# Mutating a nanobody against a nucleoid-associated protein

The target is a nucleoid-associated protein from the PVC group of bacteria: MANMLEQVKQAMQMRKEAKRLQAEVEKITFEYTNAGISCVARGDFSILSIKITPEALKEVAAGKPERFETMLHTVVNAALKGVRKQTQEAMSKLMKDSGMAGMFGGLG

The starting nanobody, numbered sequentially along its chain: QVQLVESGGGLVQAGGSLRLSCAVSGRTSSISVMGWFRQAPGKEREFVATIRGRTDIELYADSVKGRFTISRDTAKNMVFLQMNSLKIEDTALYYCAVGRPSSGLRLLSPDGYDYWGQGTQVTVSS

This is the structural model for those sequences.
Amino acid sequence: MANMLEQVKQAMQMRKEAKRLQAEVEKITFEYTNAGISCVARGDFSILSIKITPEALKEVAAGKPERFETMLHTVVNAALKGVRKQTQEAMSKLMKDSGMAGMFGGLG
Amino acid sequence: QVQLVESGGGLVQAGGSLRLSCAVSGRTSSISVMGWFRQAPGKEREFVATIRGRTDIELYADSVKGRFTISRDTAKNMVFLQMNSLKIEDTALYYCAVGRPSSGLRLLSPDGYDYWGQGTQVTVSS
């Protein structure tokens, strides 16, 4: 059986790999742009930026915000969907390279 | 072919300011993202700031937010980094980098950028 020192070393290695995977996820970005609205999401599902052109705000300035609100909602969700796909692909690759893919594939 | 030439580095006291410039030349029509990275001795190249050419979205590393500002002059194909309130830990070789649309999905990482300058040294003294 493994001694206490070997178990501590194994736990430290697993923590190093988990930090490496998190760092790789945080490098992933996805931008979606439509109707003068742009959104950048990161692999941890945070929103890094939203940019809106003056043209996209004209109806809002005239007191008619409904189309803008619909497009903003659409653009944000599209950015999150895109980054989710990119993150899933990156996580699959990293887990395959580390030999963990078979274990998680059995769970889910 | 795309060429990048950085300038504006130097020695500056902590609390001071510097403005870096990057001249981008060659076949620039496919360039959609422009950024700054830095590398201190013994460390990996790290993200500083980036600007998207079509949307002007600016992204900054947490360590430089509020102190550094990226900008560009499209007519002159120039990218700038205004660095204020400089700290000793800002000492590094600063690289300008640009990328094509297909590479822009990794904006915060060096592997999202296709062309690189040779760097300009920034040294911050106490």

Every structure and binding outcome here is computed, and none has been measured.

## Trial 1: L107Y and S109V

In the nanobody's CDR3, the L107 backbone hydrogen-bonds to the target's T29, and S109 rests against its K27. Do L107Y and S109V leave predicted binding intact?

No, they impair it severely, and no reliable complex emerges. The aromatic ring or the branched valine may crowd the loop, but their effects cannot be separated. The starting design remains the parent, meaning the best design so far.

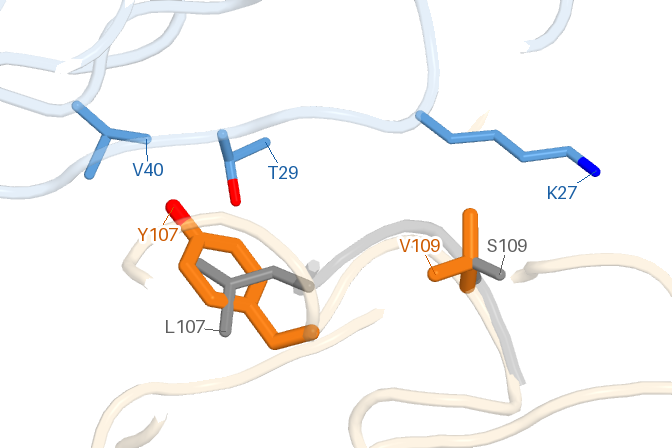
L107Y and S109V overlaid on the parent's pose, with old side chains gray, new ones orange and target residues K27, T29 and V40 blue. Each close-up shows one of several predicted models, with close polar atoms joined by dashes; the discussion ignores those that don't recur across predictions.

## Trial 2: D56H

D56 in CDR2 only grazes the target's K51. Is the D56H variant predicted to bind more tightly or more loosely than the parent?

Neither; it binds about as well. H56 hydrogen-bonds to K51 through its backbone, which suggests that the acidic side chain matters little. The parent keeps D56.

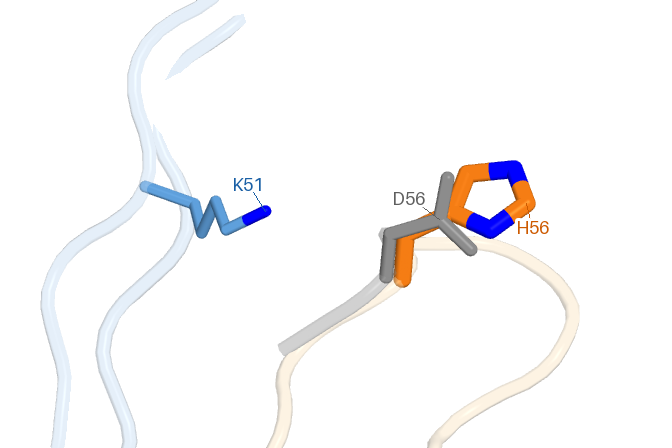
D56H beside target residue K51.

## Trial 3: L108F

L108 in CDR3 lies against the target's T29. In predicted binding, is L108F an improvement or a regression?

A large regression, with no dependable placement on the target. Phenylalanine is also hydrophobic, so its larger, rigid ring is the likely problem. L108 stays.

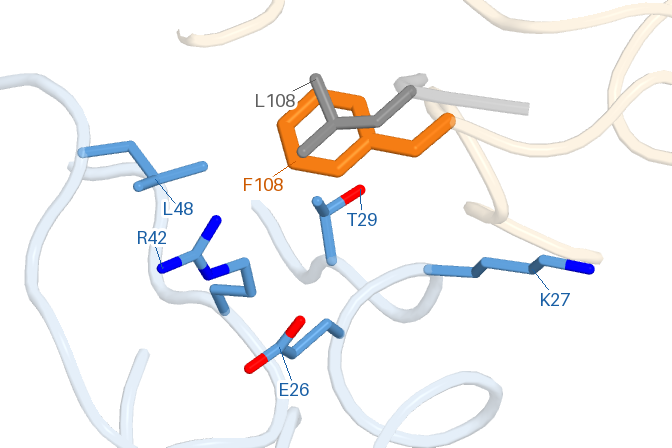
L108F with target residues E26, K27, T29, R42 and L48.

## Trial 4: L105A

L105 in CDR3 hydrogen-bonds through its backbone to the target's T29 and nestles against its F30 and Q86. How does L105A look for predicted binding?

Unremarkable, with binding about unchanged. A105 merely brushes T29 and Q86, and the nanobody's R106 loses its salt bridge to the target's E24. These losses leave the even outcome unexplained, and the mutation is not kept.

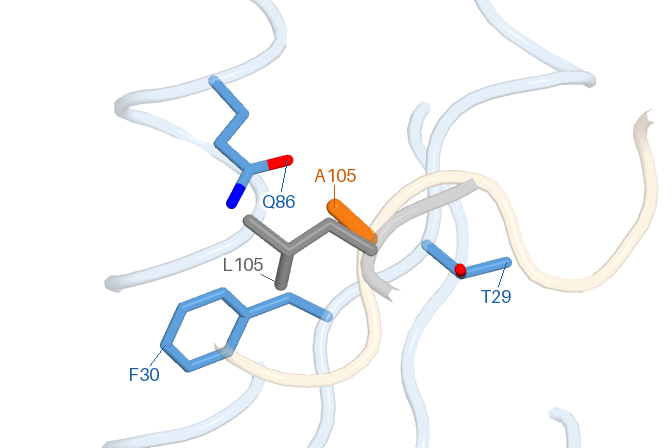
L105A with target residues T29, F30 and Q86.

## Trial 5: L107Q

L107 in CDR3 meets the target's T29 through a backbone hydrogen bond. Does L107Q improve the modelled fit at the interface?

No, predicted binding worsens sharply, and the complex becomes uncertain. Glutamine offers the same backbone, so leucine's nonpolar side chain may help hold the loop in position. The parent is unchanged.

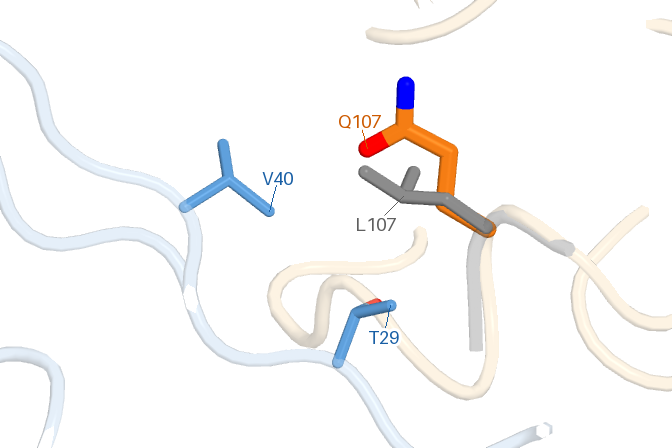
L107Q overlaid on the parent's pose, near target residues T29 and V40.

## Trial 6: T55S and L59F

In CDR2, T55 hydrogen-bonds to the target's E31 and touches its S38, while L59 leans on its L48. With T55S and L59F as the only differences, would predicted binding remain the same?

No, it would fall steeply, leaving no credible binding arrangement. Serine preserves the hydroxyl, so the bulky phenylalanine is the likelier cause, though this pair cannot establish that. Both are discarded.

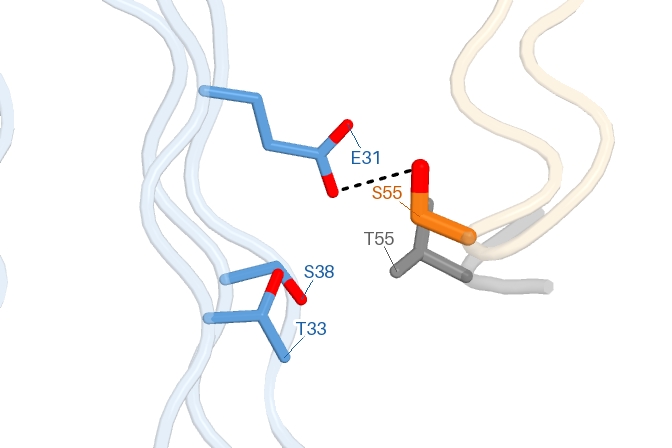
T55S with target residues E31, T33 and S38.

## Trial 7: T55S and P110D

T55 in CDR2 contacts the target's E31 and S38, whereas P110 in CDR3 has no lasting contact. Do T55S and P110D leave predicted binding intact?

Yes, and they improve it. S55 retains the hydrogen bond to E31, and D110 makes no consistent contact. The nanobody's D56 gains a backbone hydrogen bond to the target's K51, and its S103 settles against the target's F30. The loops may sit better, but neither mutation can be credited alone. Both enter the new parent, and the tolerance of serine adds to the suspicion of L59F in trial 6.

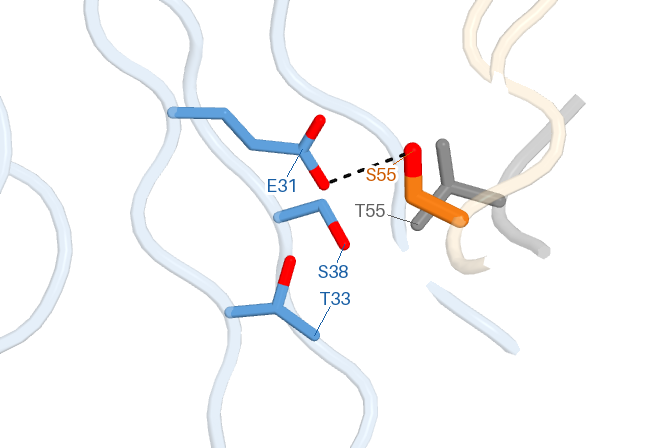
T55S near the target's E31, T33 and S38.

## Trial 8: E58N and R106S

E58 in CDR2 skims the target's S49. R106 in CDR3 forms a salt bridge with the target's E24 and a backbone hydrogen bond to its T29, and lies against its K27 despite their shared charge. Is a variant with E58N and R106S expected to bind more tightly or more loosely?

Much more loosely, with no trustworthy complex. Serine can supply neither arginine's charge nor its reach, a plausible cause, although E58N may contribute. Neither is kept.

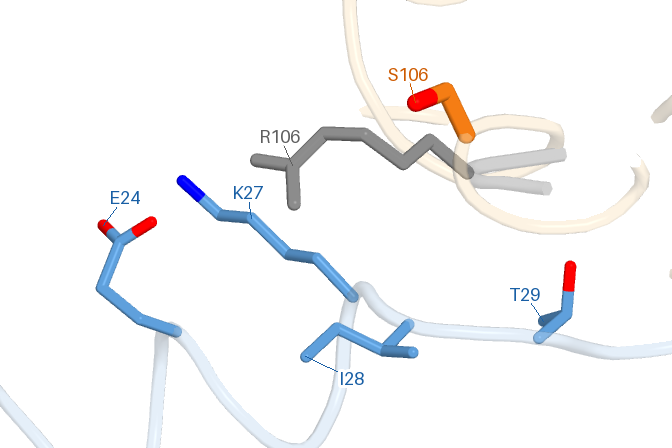
R106S with target residues E24, K27, I28 and T29.

## Trial 9: S109N

S109 in CDR3 sits against the target's K27. Is S109N a predicted improvement or regression?

Neither; it performs on par. N109 still touches K27 and adds a hydrogen bond to its backbone. However, the nanobody's S103 loses its contact with the target's F30 and its backbone pairing with E31, and the nanobody's R106 loses its salt bridge to the target's E24. The gain and losses may cancel, and S109 stays.

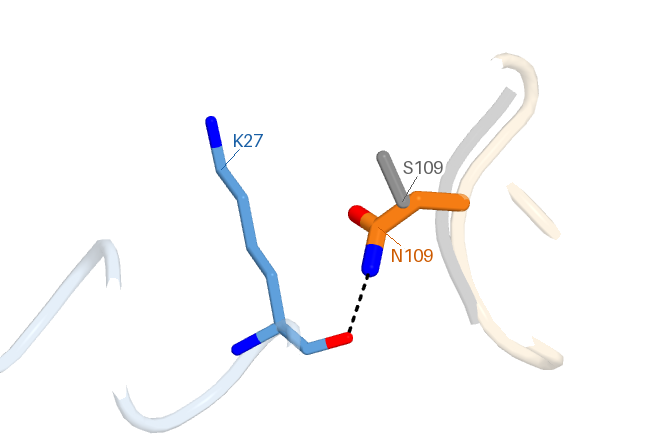
S109N beside target residue K27.

## Trial 10: L108Y

L108 in CDR3 rests on the target's T29. How does L108Y look for predicted binding?

Very poor; binding deteriorates until no convincing complex remains. Tyrosine fares like phenylalanine, suggesting too little room for a ring, with or without a hydroxyl. The parent retains leucine.

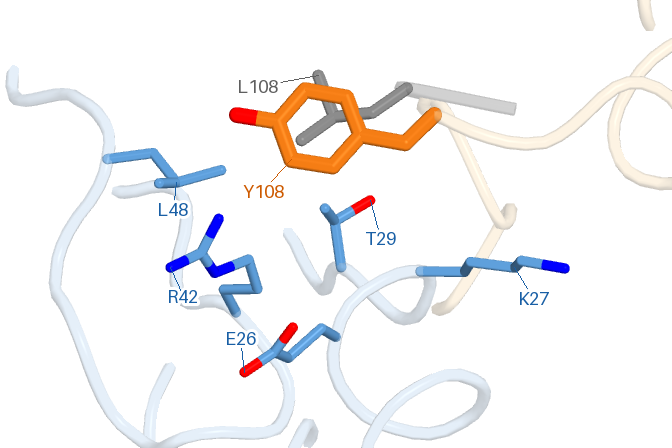
L108Y with target residues E26, K27, T29, R42 and L48.

## Trial 11: R52G and S55W

Both CDR2 residues engage the target's E31, R52 through close contact and a salt bridge, and S55 through a hydrogen bond. Do R52G and S55W improve the computed complementarity?

No, predicted binding is far worse, and the nanobody has no reliable placement. Glycine removes the positive charge and tryptophan replaces a small hydroxyl with a large ring system. Either could undo the grip on E31, and both are dropped.

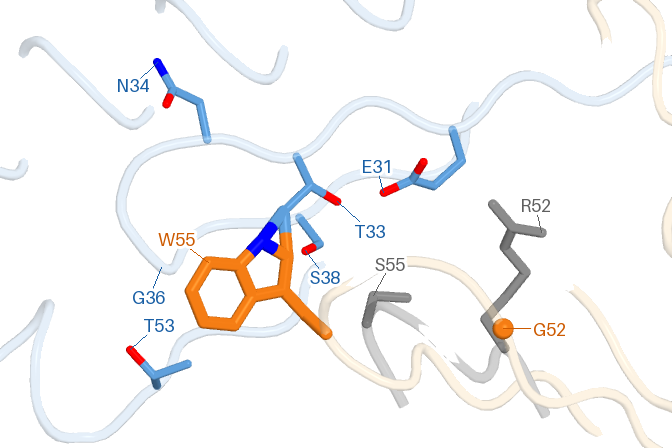
R52G and S55W with target residues including E31, T33 and S38.

## Trial 12: R106D

R106 in CDR3 pairs with the target's acidic E24 and also contacts its K27 and T29. If R106D were the only difference, would predicted binding remain the same?

No, it would decrease greatly, with no well-defined complex. Aspartate would bring a negative charge toward E24 and, like serine, is short. Since trials 4 and 9 lose the salt bridge at little cost, arginine's long chain may matter alongside its charge. R106 stays.

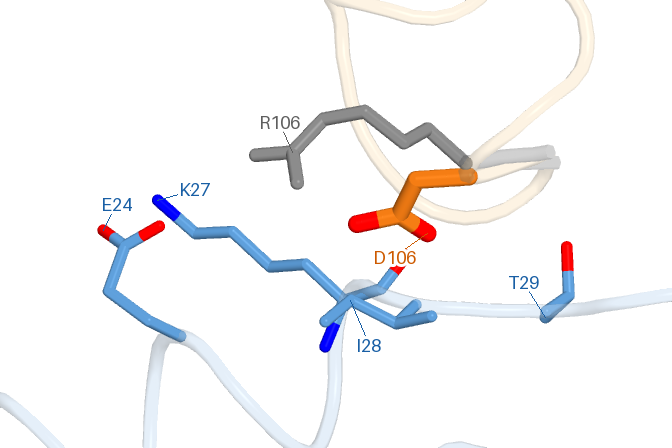
R106D overlaid on the parent's pose, with target residues E24, K27, I28 and T29.

## Trial 13: L107F

In this parent, L107 in CDR3 both touches the target's T29 and hydrogen-bonds to it through the backbone. Does L107F leave predicted binding intact?

No, it impairs binding badly, and no dependable arrangement appears. Hydrophobicity alone seems insufficient, and the ring may be too bulky, as tyrosine's may be in trial 1. The mutation is set aside.

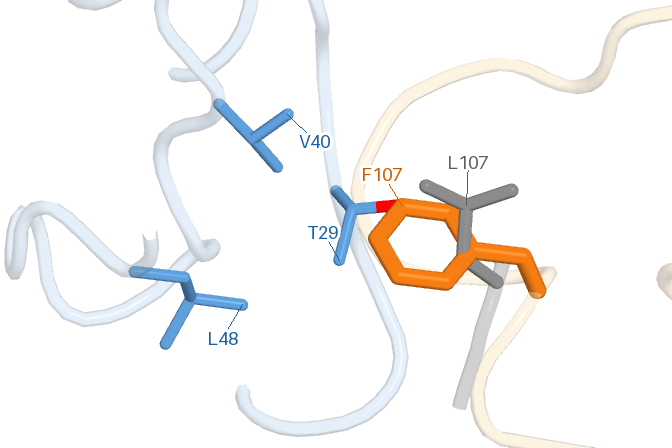
L107F overlaid on the parent's pose, with target residues T29, V40 and L48.

## Trial 14: L107Q

L107Q returns, now in a parent carrying S55 and D110, where leucine lies against the target's T29 and makes a backbone hydrogen bond to it. Is this variant predicted to bind more tightly or more loosely?

More loosely, though the drop is smaller than in trial 5. Q107 only brushes T29, and the nanobody's S103 loses its contacts with the target's F30 and E31. Position 107 appears to need both leucine's shape and its nonpolar character, so L107 stays.

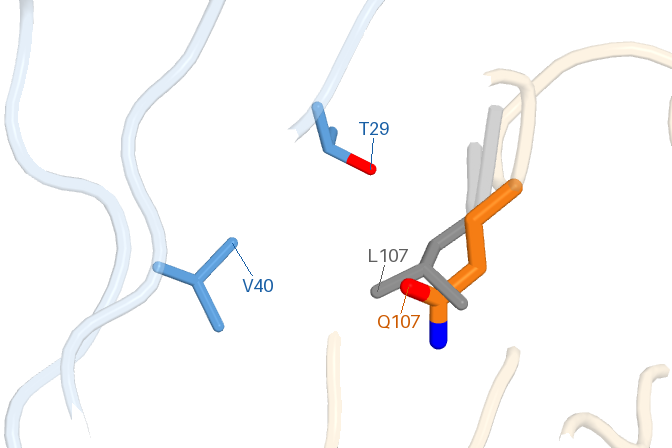
L107Q with target residues T29 and V40.

## Trial 15: I57D

I57 in CDR2 covers the target's strand residues S38, V40 and S49. In predicted binding, is I57D an improvement or a regression?

A severe regression, leaving the complex unresolved. Aspartate probably gives up hydrophobic contact with V40 and puts a charge where shedding water is costly. The parent keeps I57.

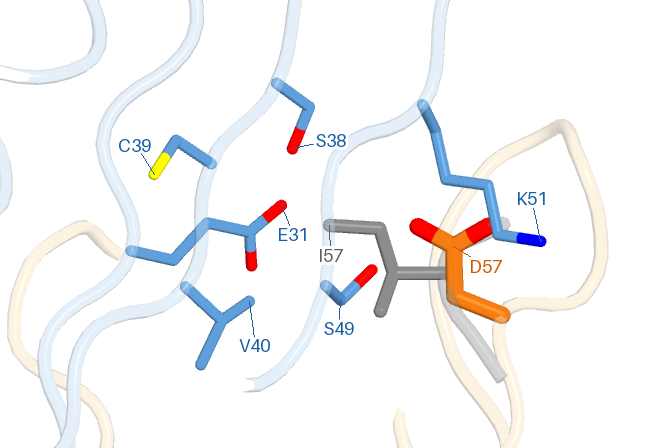
I57D with target residues including S38, V40 and S49.

## Trial 16: G104I

G104 in CDR3 makes a backbone hydrogen bond to the target's T29. How does G104I look for predicted binding?

Very poor, with no credible complex. Glycine allows a close approach and backbone angles that branched isoleucine resists, and the loop may need either. G104 is retained.

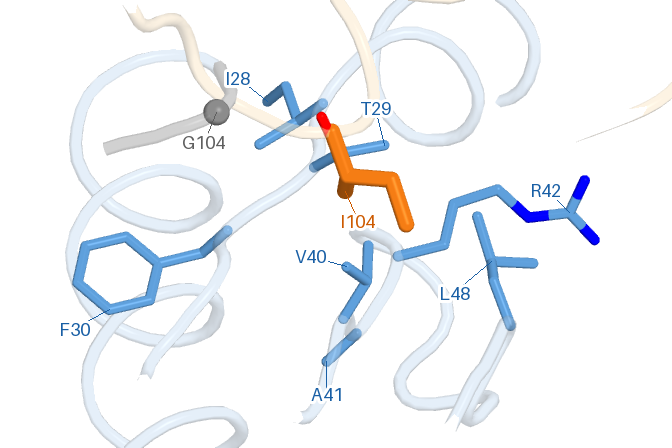
G104I overlaid on the parent's pose, with target residues including T29, F30 and V40.

## Trial 17: V33N

V33 in CDR1 has no persistent contact with the target. Does V33N improve the predicted fit between the proteins?

Yes, predicted binding improves. N33 has no lasting target contact either, so the contacts do not explain the gain, though an indirect effect on neighboring loops is possible. V33N joins the parent.

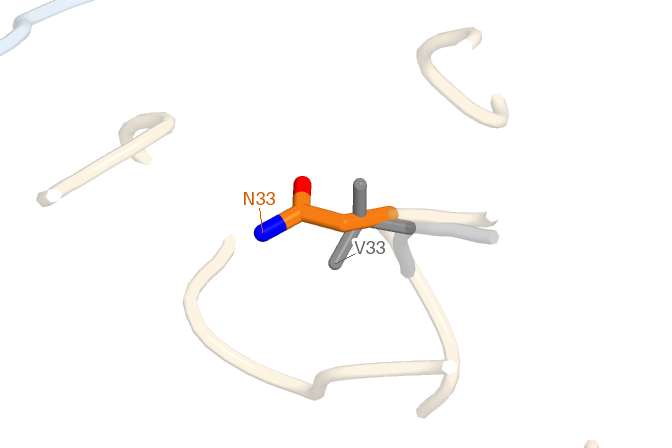
V33N, with no target residue close enough to be drawn.

## Trial 18: L59V

L59 in CDR2 rests against the target's L48. If L59V were the only difference, would predicted binding remain the same?

No, it would increase. V59 touches both V40 and L48 of the target. The nanobody's I57 gains contact with the target's I50, its E58 makes a backbone hydrogen bond to the target's S49, and its L105 pairs backbones with the target's T29. Meanwhile, the nanobody's D56 loses its hydrogen bond to the target's K51, and its S103 lets go of the target's F30 and E31.

The shorter side chain may let CDR2 settle closer, consistent with the poor showing of the L59F pair. L59V is carried forward.

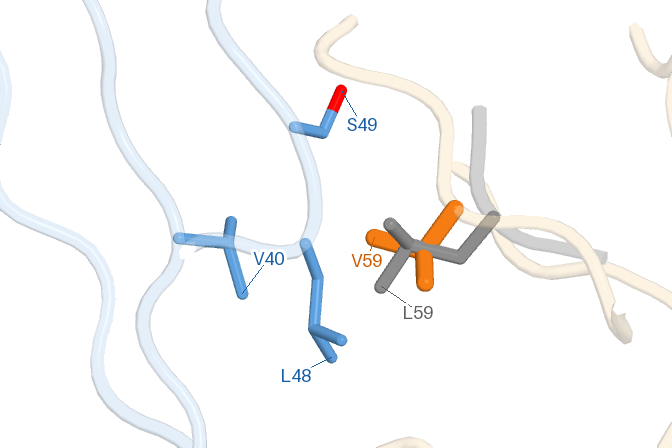
L59V with target residues V40, L48 and S49.

## Trial 19: D56Y and I57P

In CDR2, D56 lies against the target's K51, and I57 spreads across its S38, C39, V40, S49, I50 and K51. Do D56Y and I57P leave predicted binding intact?

No, they impair it greatly, and no reliable complex results. Proline constrains the backbone and, like aspartate, probably cannot reproduce isoleucine's hydrophobic coverage. Position 56 tolerates histidine, but tyrosine may still share the blame. Neither is kept.

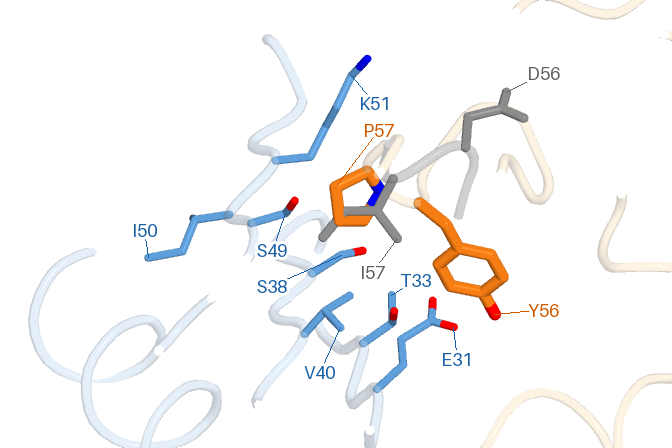
D56Y and I57P with target residues including S38, V40, S49 and K51.

## The resulting design

The best design comes from trial 18 and carries V33N, T55S, L59V and P110D. It is predicted to bind far better than the start, with moderate confidence in the modelled interface.

Its sequence is: QVQLVESGGGLVQAGGSLRLSCAVSGRTSSISNMGWFRQAPGKEREFVATIRGRSDIEVYADSVKGRFTISRDTAKNMVFLQMNSLKIEDTALYYCAVGRPSSGLRLLSDDGYDYWGQGTQVTVSS

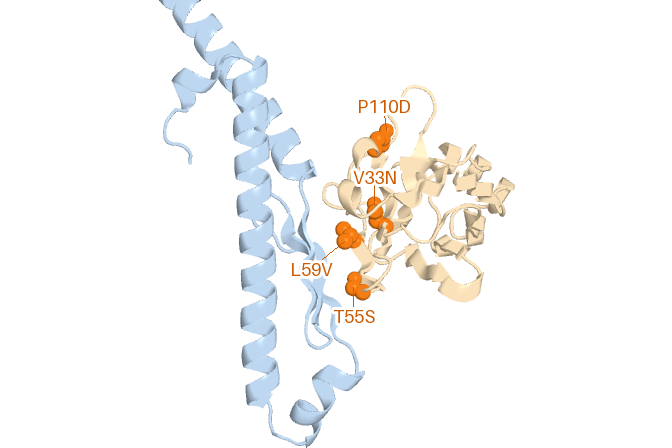
The whole final complex, with the target pale blue, the nanobody pale orange and the side chains that differ from the start as orange spheres.

## What this target wants from a binder

The predictions favor a CDR2 that lies closely on the target's strands. Nanobody positions 57 and 59 suit branched hydrophobic residues, isoleucine and the compact valine, around the target's V40 and L48. The positive R52 and a small hydroxyl at 55 complement the target's E31.

In CDR3, they favor backbone hydrogen bonds to the target's T29, with glycine at 104, leucines at 107 and 108, and a long, positive arginine at 106 reaching the target's E24. Nanobody positions 56, 105 and 109 each tolerate a substitution. N33, and D110 paired with S55, are favored without steady contacts at 33 or 110.

The predictions argue against aromatic rings at 107 and 108, glutamine at 107, aspartate at 57 or 106, and isoleucine at 104. Phenylalanine at 59, proline at 57, tryptophan at 55 and loss of R52 are also suspect, though each appears only alongside another mutation.